# Substitutions in a minibinder against a terminase small subunit

Target, the terminase small subunit from *Petrolisthes cinctipes*: MADDDKQMERRAANRGWVTRTSNALADLVAKPDVTTLELEDAIEEFDRRLAALDDTQSAVVMRIVEPDKLETDIEDADRFRRQVRCHRVQASQKLADLLTKTGPPAGPAAHSDNSATDSVMSNII

Starting 65-residue minibinder: SSLSSSEEEELIEEEIEMLRDILELLKKKIKKMIESGEADEEQIELNMEIYNKFLERYLKALKKQ

The predicted pose of the binder on its target:
Amino acid sequence: MADDDKQMERRAANRGWVTRTSNALADLVAKPDVTTLELEDAIEEFDRRLAALDDTQSAVVMRIVEPDKLETDIEDADRFRRQVRCHRVQASQKLADLLTKTGPPAGPAAHSDNSATDSVMSNII
Amino acid sequence: SSLSSSEEEELIEEEIEMLRDILELLKKKIKKMIESGEADEEQIELNMEIYNKFLERYLKALKKQ
């Protein structure tokens, strides 16, 4: 009985962390000047918190005796997970978009300035 | 606002993964009920019905792919 209450409290705390990190992802996605480092760090933190939640969810489910409570608990957990995963998907897409824009640079000669730049460029190098 | 086609596909893949994880967890739970001998047949059958409900959702999710 006391162990069941501790498992429920751990799950509630983990849901709180997942909610906070999901909201942080939504805030970052909305920022026009977000960096790839900021997105990567926030996604990693969300994923870490979701994994901890999944562990406590499994522990709670294994201890539920009553079938109706089992089904309701799984449904509630599934609904919660769906709500928080949308922001993770959007953050992943934003990160991918930024990486495409900041991928390998065009070759040094790809930018066509004007025809006089070759002699100037050789002096700079 | 609205999700792109790529984002919708990723959400479907995540739905399939979630349902697979739910099914594995329920299977583990039912196996432990049988091995312990403490649950009666009615309780096992009710848990199998829950498993089958999520299995049906899993099969439907695979069709979206």

The largely helical target site ran from a nonpolar patch (Val61, Met62, Pro67, Leu70, Ile74), past acidic Glu71 and Glu75 and basic Arg81, Arg82 and Arg85, to Cys86, Val89, Gln90 and Gln93. Binder helix 1 lay along its length, while helix 2 covered the target from Pro67 to Glu75.

All structures and binding effects described here were computed, not measured. Each variant carried binder substitutions made on the parent, the best design at that point.

## Variant 1

In p.Glu10Tyr + p.Leu26Phe, aromatic rings replaced residues touching target Val89 and target Leu70 and Ile74, respectively. There was reason to expect much weaker binding, and the parent was retained. No reliable pose emerged; crowding by either ring was a possible cause.

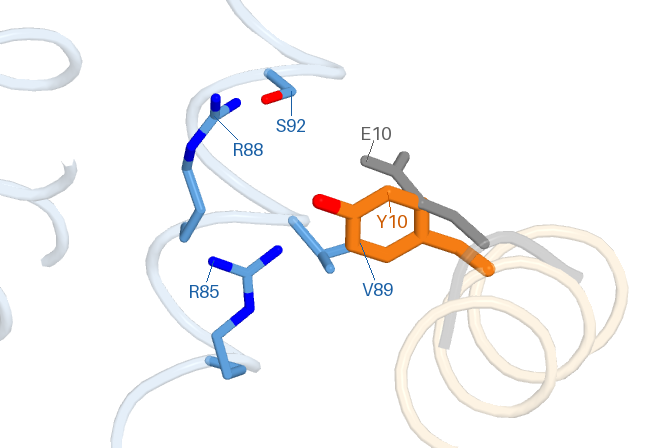
p.Glu10Tyr overlaid on the parent's pose near target Arg85, Arg88, Val89 and Ser92, with the old side chain gray, the new orange and target residues blue. These views use one predicted model apiece and draw its polar contacts as dashes; the discussion ignores those that don't recur across predictions.

## Variant 2

The substitutions p.Leu3Lys + p.Leu26Ile + p.Leu46Ile + p.Ile50Trp altered a loop residue against target Gln90 and three residues on the nonpolar patch. With these acquired, the complex was predicted to be far less stable. The binder could not be placed confidently, perhaps because tryptophan was too large for position 50.

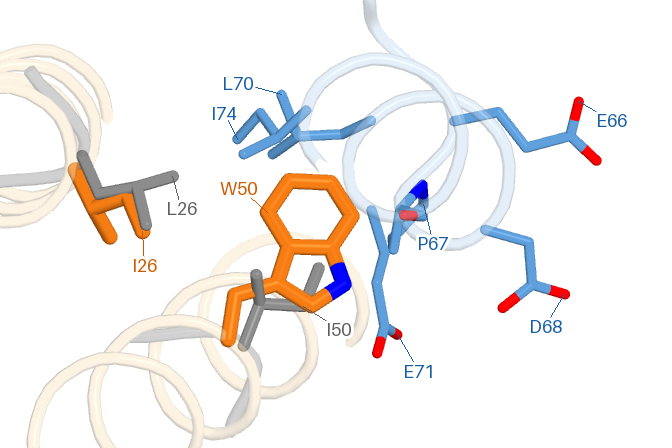
p.Ile50Trp and p.Leu26Ile overlaid on the parent's pose near target Pro67, Leu70, Glu71 and Ile74.

## Variant 3

The set p.Leu26Met + p.Lys29Gln + p.Leu46Trp + p.Asn47Arg surrounded the same patch, where binder Lys29 hydrogen-bonded to the backbone of target Val61, Met62 and Ile64. The modelled variant was thought much less able to bind. Its pose was uncertain, and losing the lysine's bonds was only one plausible explanation.

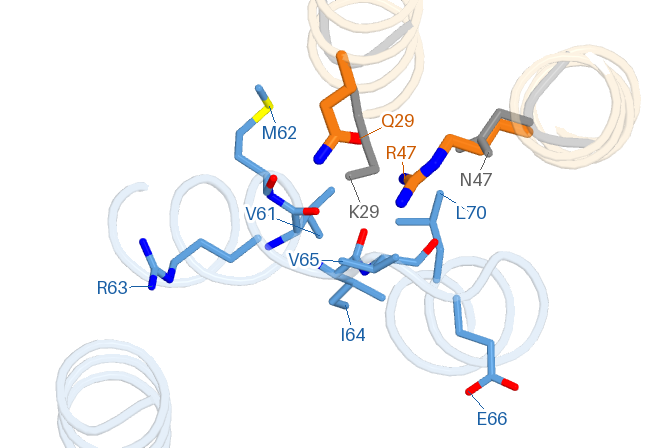
p.Lys29Gln and p.Asn47Arg overlaid on the parent's pose near target Val61, Met62, Ile64 and Leu70.

## Variant 4

In p.Leu3His + p.Ser6His + p.Glu14Gln + p.Leu46Met, the original residues contacted target Gln90, Gln93, Arg85 and Pro67, respectively. The changes rendered the binder less potent in the prediction. Binder His3 gained a hydrogen bond to target Asp97, but the bond to target Gln93 and the salt bridge to target Arg85 disappeared, as did some backbone bonds from binder Lys29. These losses probably outweighed the gain.

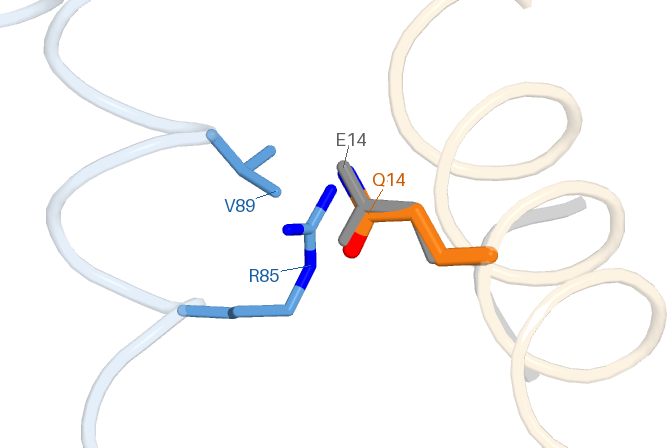
p.Glu14Gln beside target Arg85 and Val89.

## Variant 5

The pair p.Leu11Met + p.Lys32Ala replaced a leucine against target Cys86 and Val89 and a lysine against target Met62. It was predicted to be roughly neutral for binding and was not adopted. Binder Met11 retained target Val89, while binder Ala32 only grazed target Met62, suggesting that the lost contacts mattered little.

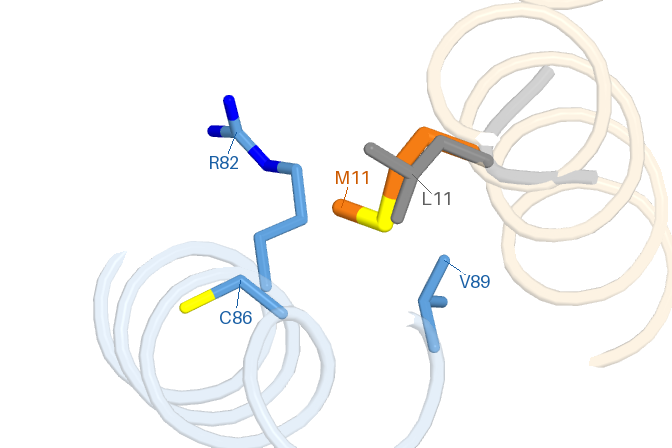
p.Leu11Met beside target Arg82, Cys86 and Val89.

## Variant 6

The set p.Glu10Gln + p.Leu11Gln + p.Glu15Arg + p.Ile50Met changed two neighbours of target Val89, the salt-bridge partner of target Arg82 and an isoleucine on target Pro67, Leu70 and Glu71. As a result, predicted affinity decreased. The binder shifted, leaving neither glutamine a stable contact; its Arg15 paired with target Glu71 and its Met50 met target Val65 and Pro67. Repulsion from target Arg82 may have driven the move.

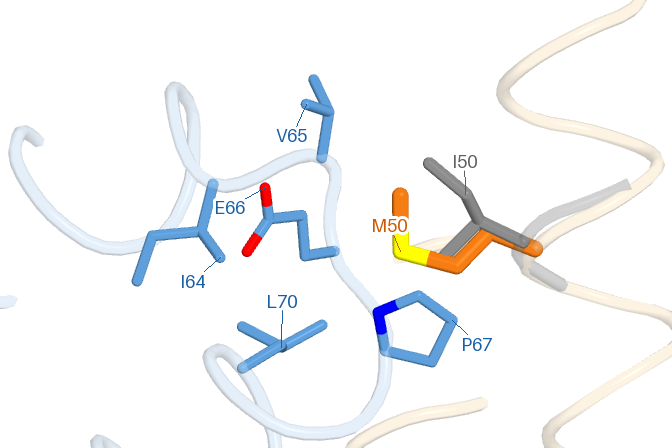
p.Ile50Met near target Val65 and Pro67, with the parent overlaid on the new pose.

## Variant 7

In p.Glu10Leu + p.Lys53His, the glutamate had touched target Val89 and the lysine had paired with target Glu71. Weaker binding was expected. Binder Leu10 kept its contact, but binder His53 traded the salt bridge for a hydrogen bond to target Glu75, a likely cost. Binder Lys29 also lost some backbone bonds, and binder Arg57 gained a bridge to target Asp78 while approaching the like-charged target Arg82.

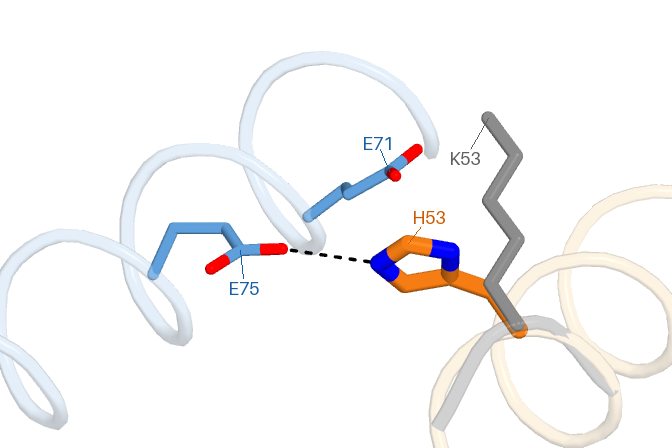
p.Lys53His beside target Glu71 and Glu75.

## Variant 8

The pair p.Asp21Leu + p.Gln43Leu replaced an aspartate without lasting target contact and a glutamine that grazed target Val65. With both acquired, the complex was predicted to be more stable, and this variant became the parent. Binder Leu43 rested against target Pro67, plausibly extending nonpolar coverage. Binder Leu21 remained off the interface, although an indirect contribution, such as stabilizing its helix, could not be excluded.

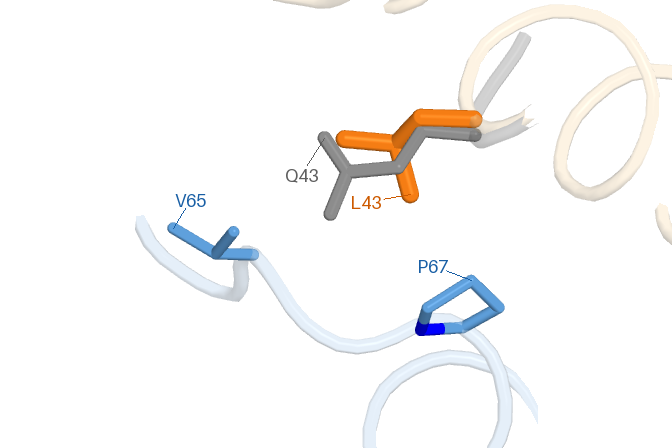
p.Gln43Leu beside target Val65 and Pro67.

## Variant 9

The set p.Leu3Phe + p.Met18Leu + p.Leu25Phe + p.Leu26Asn changed a leucine on target Cys86 and Gln90, a methionine on target Asp78 and Arg81, and two leucines on the nonpolar patch. It was predicted to leave the binder far less able to bind. No dependable pose was found; polar asparagine or bulky phenylalanine may have fitted the patch poorly.

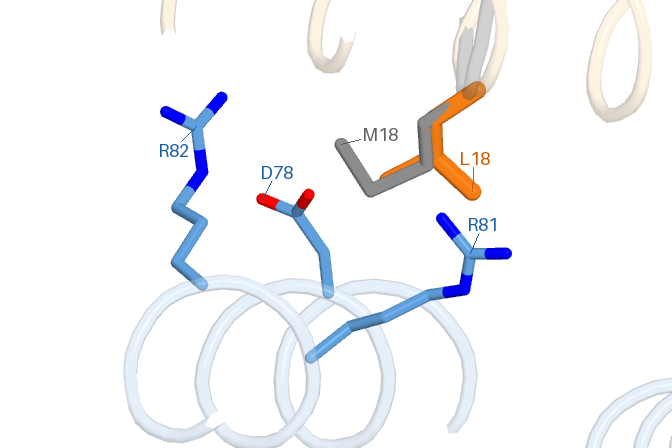
p.Met18Leu overlaid on the parent's pose near target Asp78, Arg81 and Arg82.

## Variant 10

In p.Leu11Trp + p.Glu14Gln + p.Glu15Trp + p.Ile50Asn, the old residues met target Val89, Arg85, Arg82 and the nonpolar patch, respectively. The substitutions rendered the modelled binder much less potent. Its placement was unresolved, but removing both glutamates' salt bridges probably contributed.

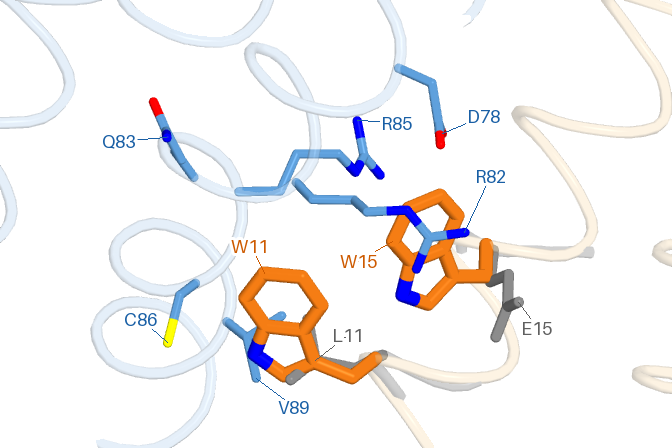
p.Leu11Trp and p.Glu15Trp overlaid on the parent's pose near target Arg82, Arg85, Cys86 and Val89.

## Variant 11

The set p.Leu3Lys + p.Leu46Tyr + p.Ile50Tyr + p.Lys53Asn altered the loop contact with target Cys86 and Gln90 and the helix 2 face against target Pro67, Leu70 and Glu71. It was predicted to be highly detrimental to binding. Without a trustworthy pose, crowding by the tyrosines and loss of the lysine's salt bridge remained conjectures.

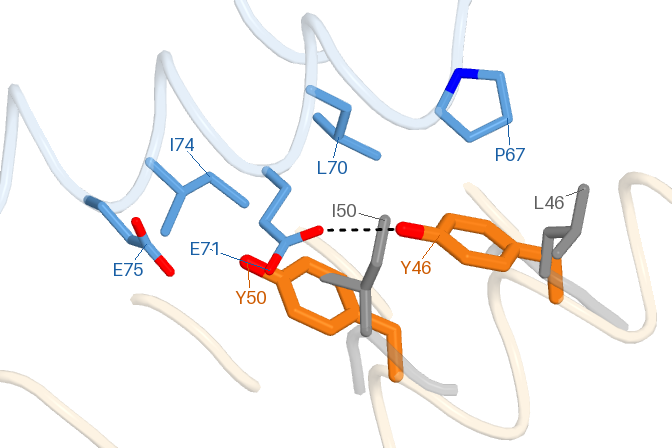
p.Ile50Tyr and p.Leu46Tyr near target Pro67, Leu70, Glu71 and Ile74.

## Variant 12

The pair p.Lys32Tyr + p.Leu43Glu replaced residues against target Met62 and Pro67, respectively. Computed affinity fell as a result. Binder Tyr32 maintained its contact, whereas binder Glu43 made no lasting one, and binder Leu3, Glu15 and Lys29 each lost some contact. This was consistent with a preference for a nonpolar residue at position 43.

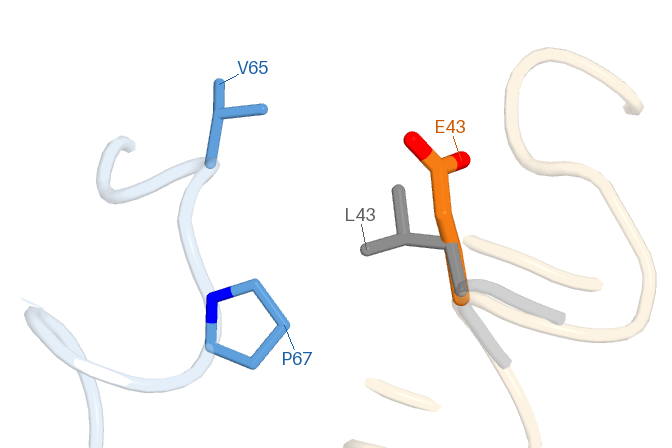
p.Leu43Glu near target Val65 and Pro67.

## Variant 13

In p.Glu15Leu + p.Met18Lys, the glutamate had bridged to target Arg82 and the methionine had touched target Asp78 and Arg81. There was reason to expect far weaker binding. In an altered pose, binder Lys18 bonded to the backbone of target Val61 and Ile64, and binder Leu15 brushed target Met62. Removing an acid and adding a base opposite the target's arginines probably disfavored the original arrangement.

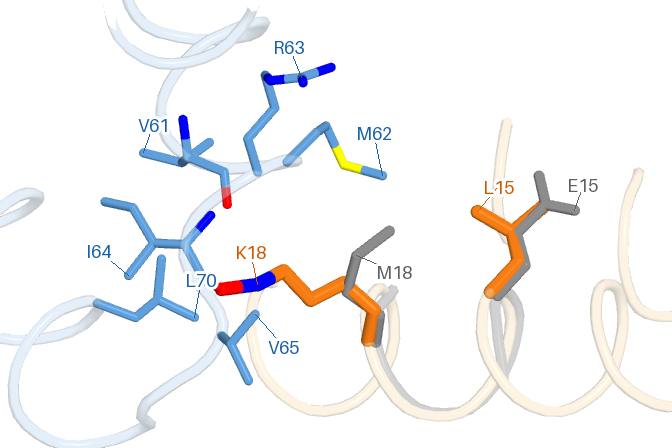
p.Met18Lys and p.Glu15Leu near target Val61, Met62 and Ile64, with the parent overlaid on the new pose.

## Variant 14

The set p.Leu3Phe + p.Ser5Pro + p.Glu13Lys + p.Glu14Asp changed the leucine on target Cys86 and Gln90, two residues without persistent contacts, and the partner of target Arg85. The resulting complex was predicted to be more stable, and all four were carried forward. Binder Phe3 kept the leucine's neighbours, and binder Asp14 preserved the salt bridge with less packing. These contacts did not explain the gain.

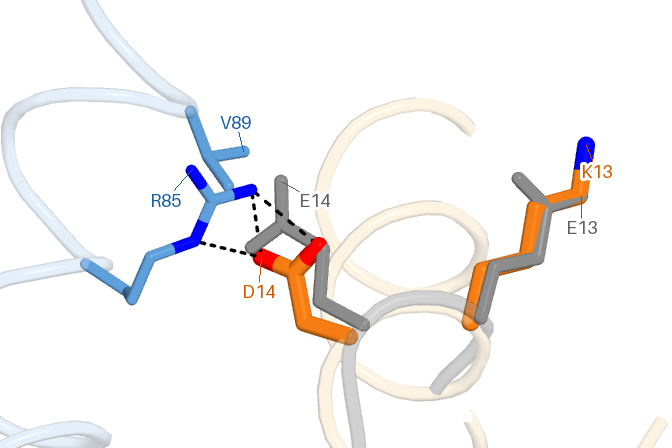
p.Glu14Asp and p.Glu13Lys near target Arg85 and Val89.

## Variant 15

In p.Ile22Val + p.Lys29Gln + p.Lys32Arg, the isoleucine had touched target Ile74 and both lysines target Met62, with binder Lys29 also bonding to the target backbone. The modelled variant was thought much less able to bind. Binder Val22 and Arg32 kept their partners, but binder Gln29 bonded only to target Ile64. Losing the lysine's reach and charge near backbone carbonyls, plus some packing elsewhere, probably outweighed new polar contacts from binder Glu10 and Asp14.

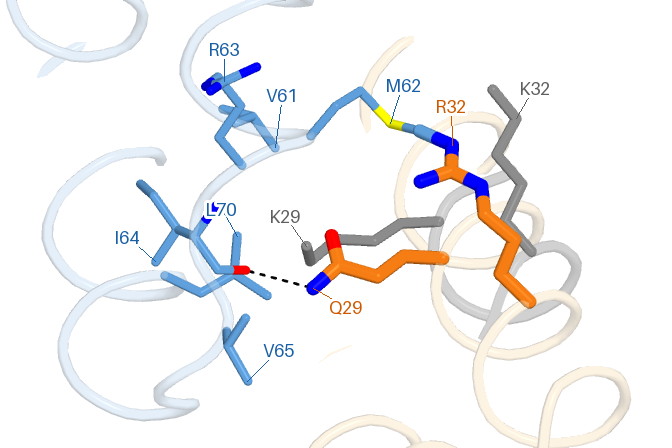
p.Lys29Gln and p.Lys32Arg beside target Val61, Met62 and Ile64.

## Variant 16

The set p.Ser6Asn + p.Glu10Met + p.Met18Ala replaced a serine hydrogen-bonded to target Gln93, a glutamate on target Val89 and a methionine on target Asp78 and Arg81. It rendered the binder more potent in the prediction and was kept. Binder Met10 spread across target Val89, Ser92 and Gln93, and binder Asp14 settled against target Arg85. This packing may have compensated for the faint contacts of binder Asn6 and Ala18.

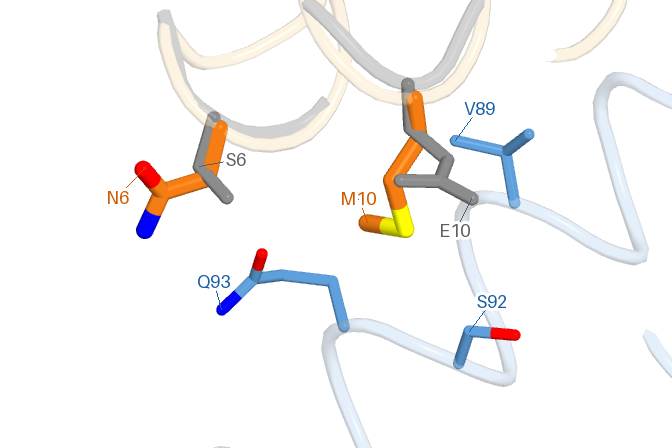
p.Glu10Met and p.Ser6Asn beside target Val89, Ser92 and Gln93.

## Final design and target preferences

Variant 16 was the best design overall: SSFSPNEEEMLIKDEIEALRLILELLKKKIKKMIESGEADEELIELNMEIYNKFLERYLKALKKQ

It combined the substitutions of variants 8, 14 and 16 and was predicted to bind far better than the starting design, with a confidently modelled interface.

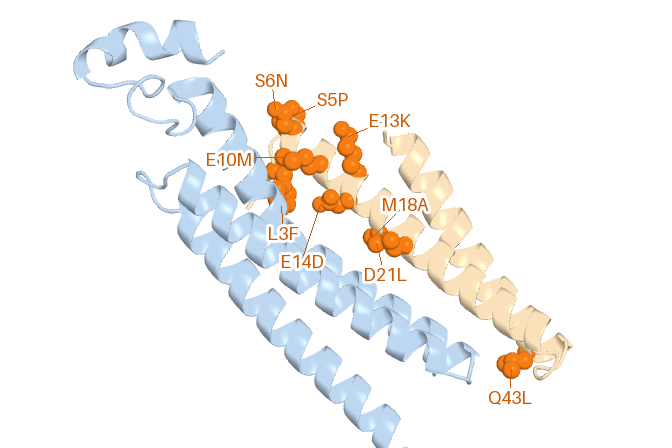
The final complex, with the target pale blue, the binder pale orange and side chains differing from the start as orange spheres.

Because substitutions always came in groups, preferences at single positions were inferences. The predictions favored aliphatic side chains at binder positions 22, 25, 26, 43, 46 and 50, together with Phe54, over the target's nonpolar patch, and binder Lys29 against the adjacent backbone. Charges were best matched by acids at binder positions 14 and 15 facing target Arg85 and Arg82, and by binder Lys53 and Arg57 facing target Glu71 and Glu75. At the other end, binder Phe3, Glu7, Met10 and Leu11 covered the target surface from Cys86 to Gln93. Alanine was tolerated at binder positions 18 and 32.

The predictions disfavored combinations that removed the binder's charges at 14, 15 or 53, exchanged Lys29 for glutamine, replaced Leu26 or Ile50, put large aromatic rings at 46, or placed an acid at 43.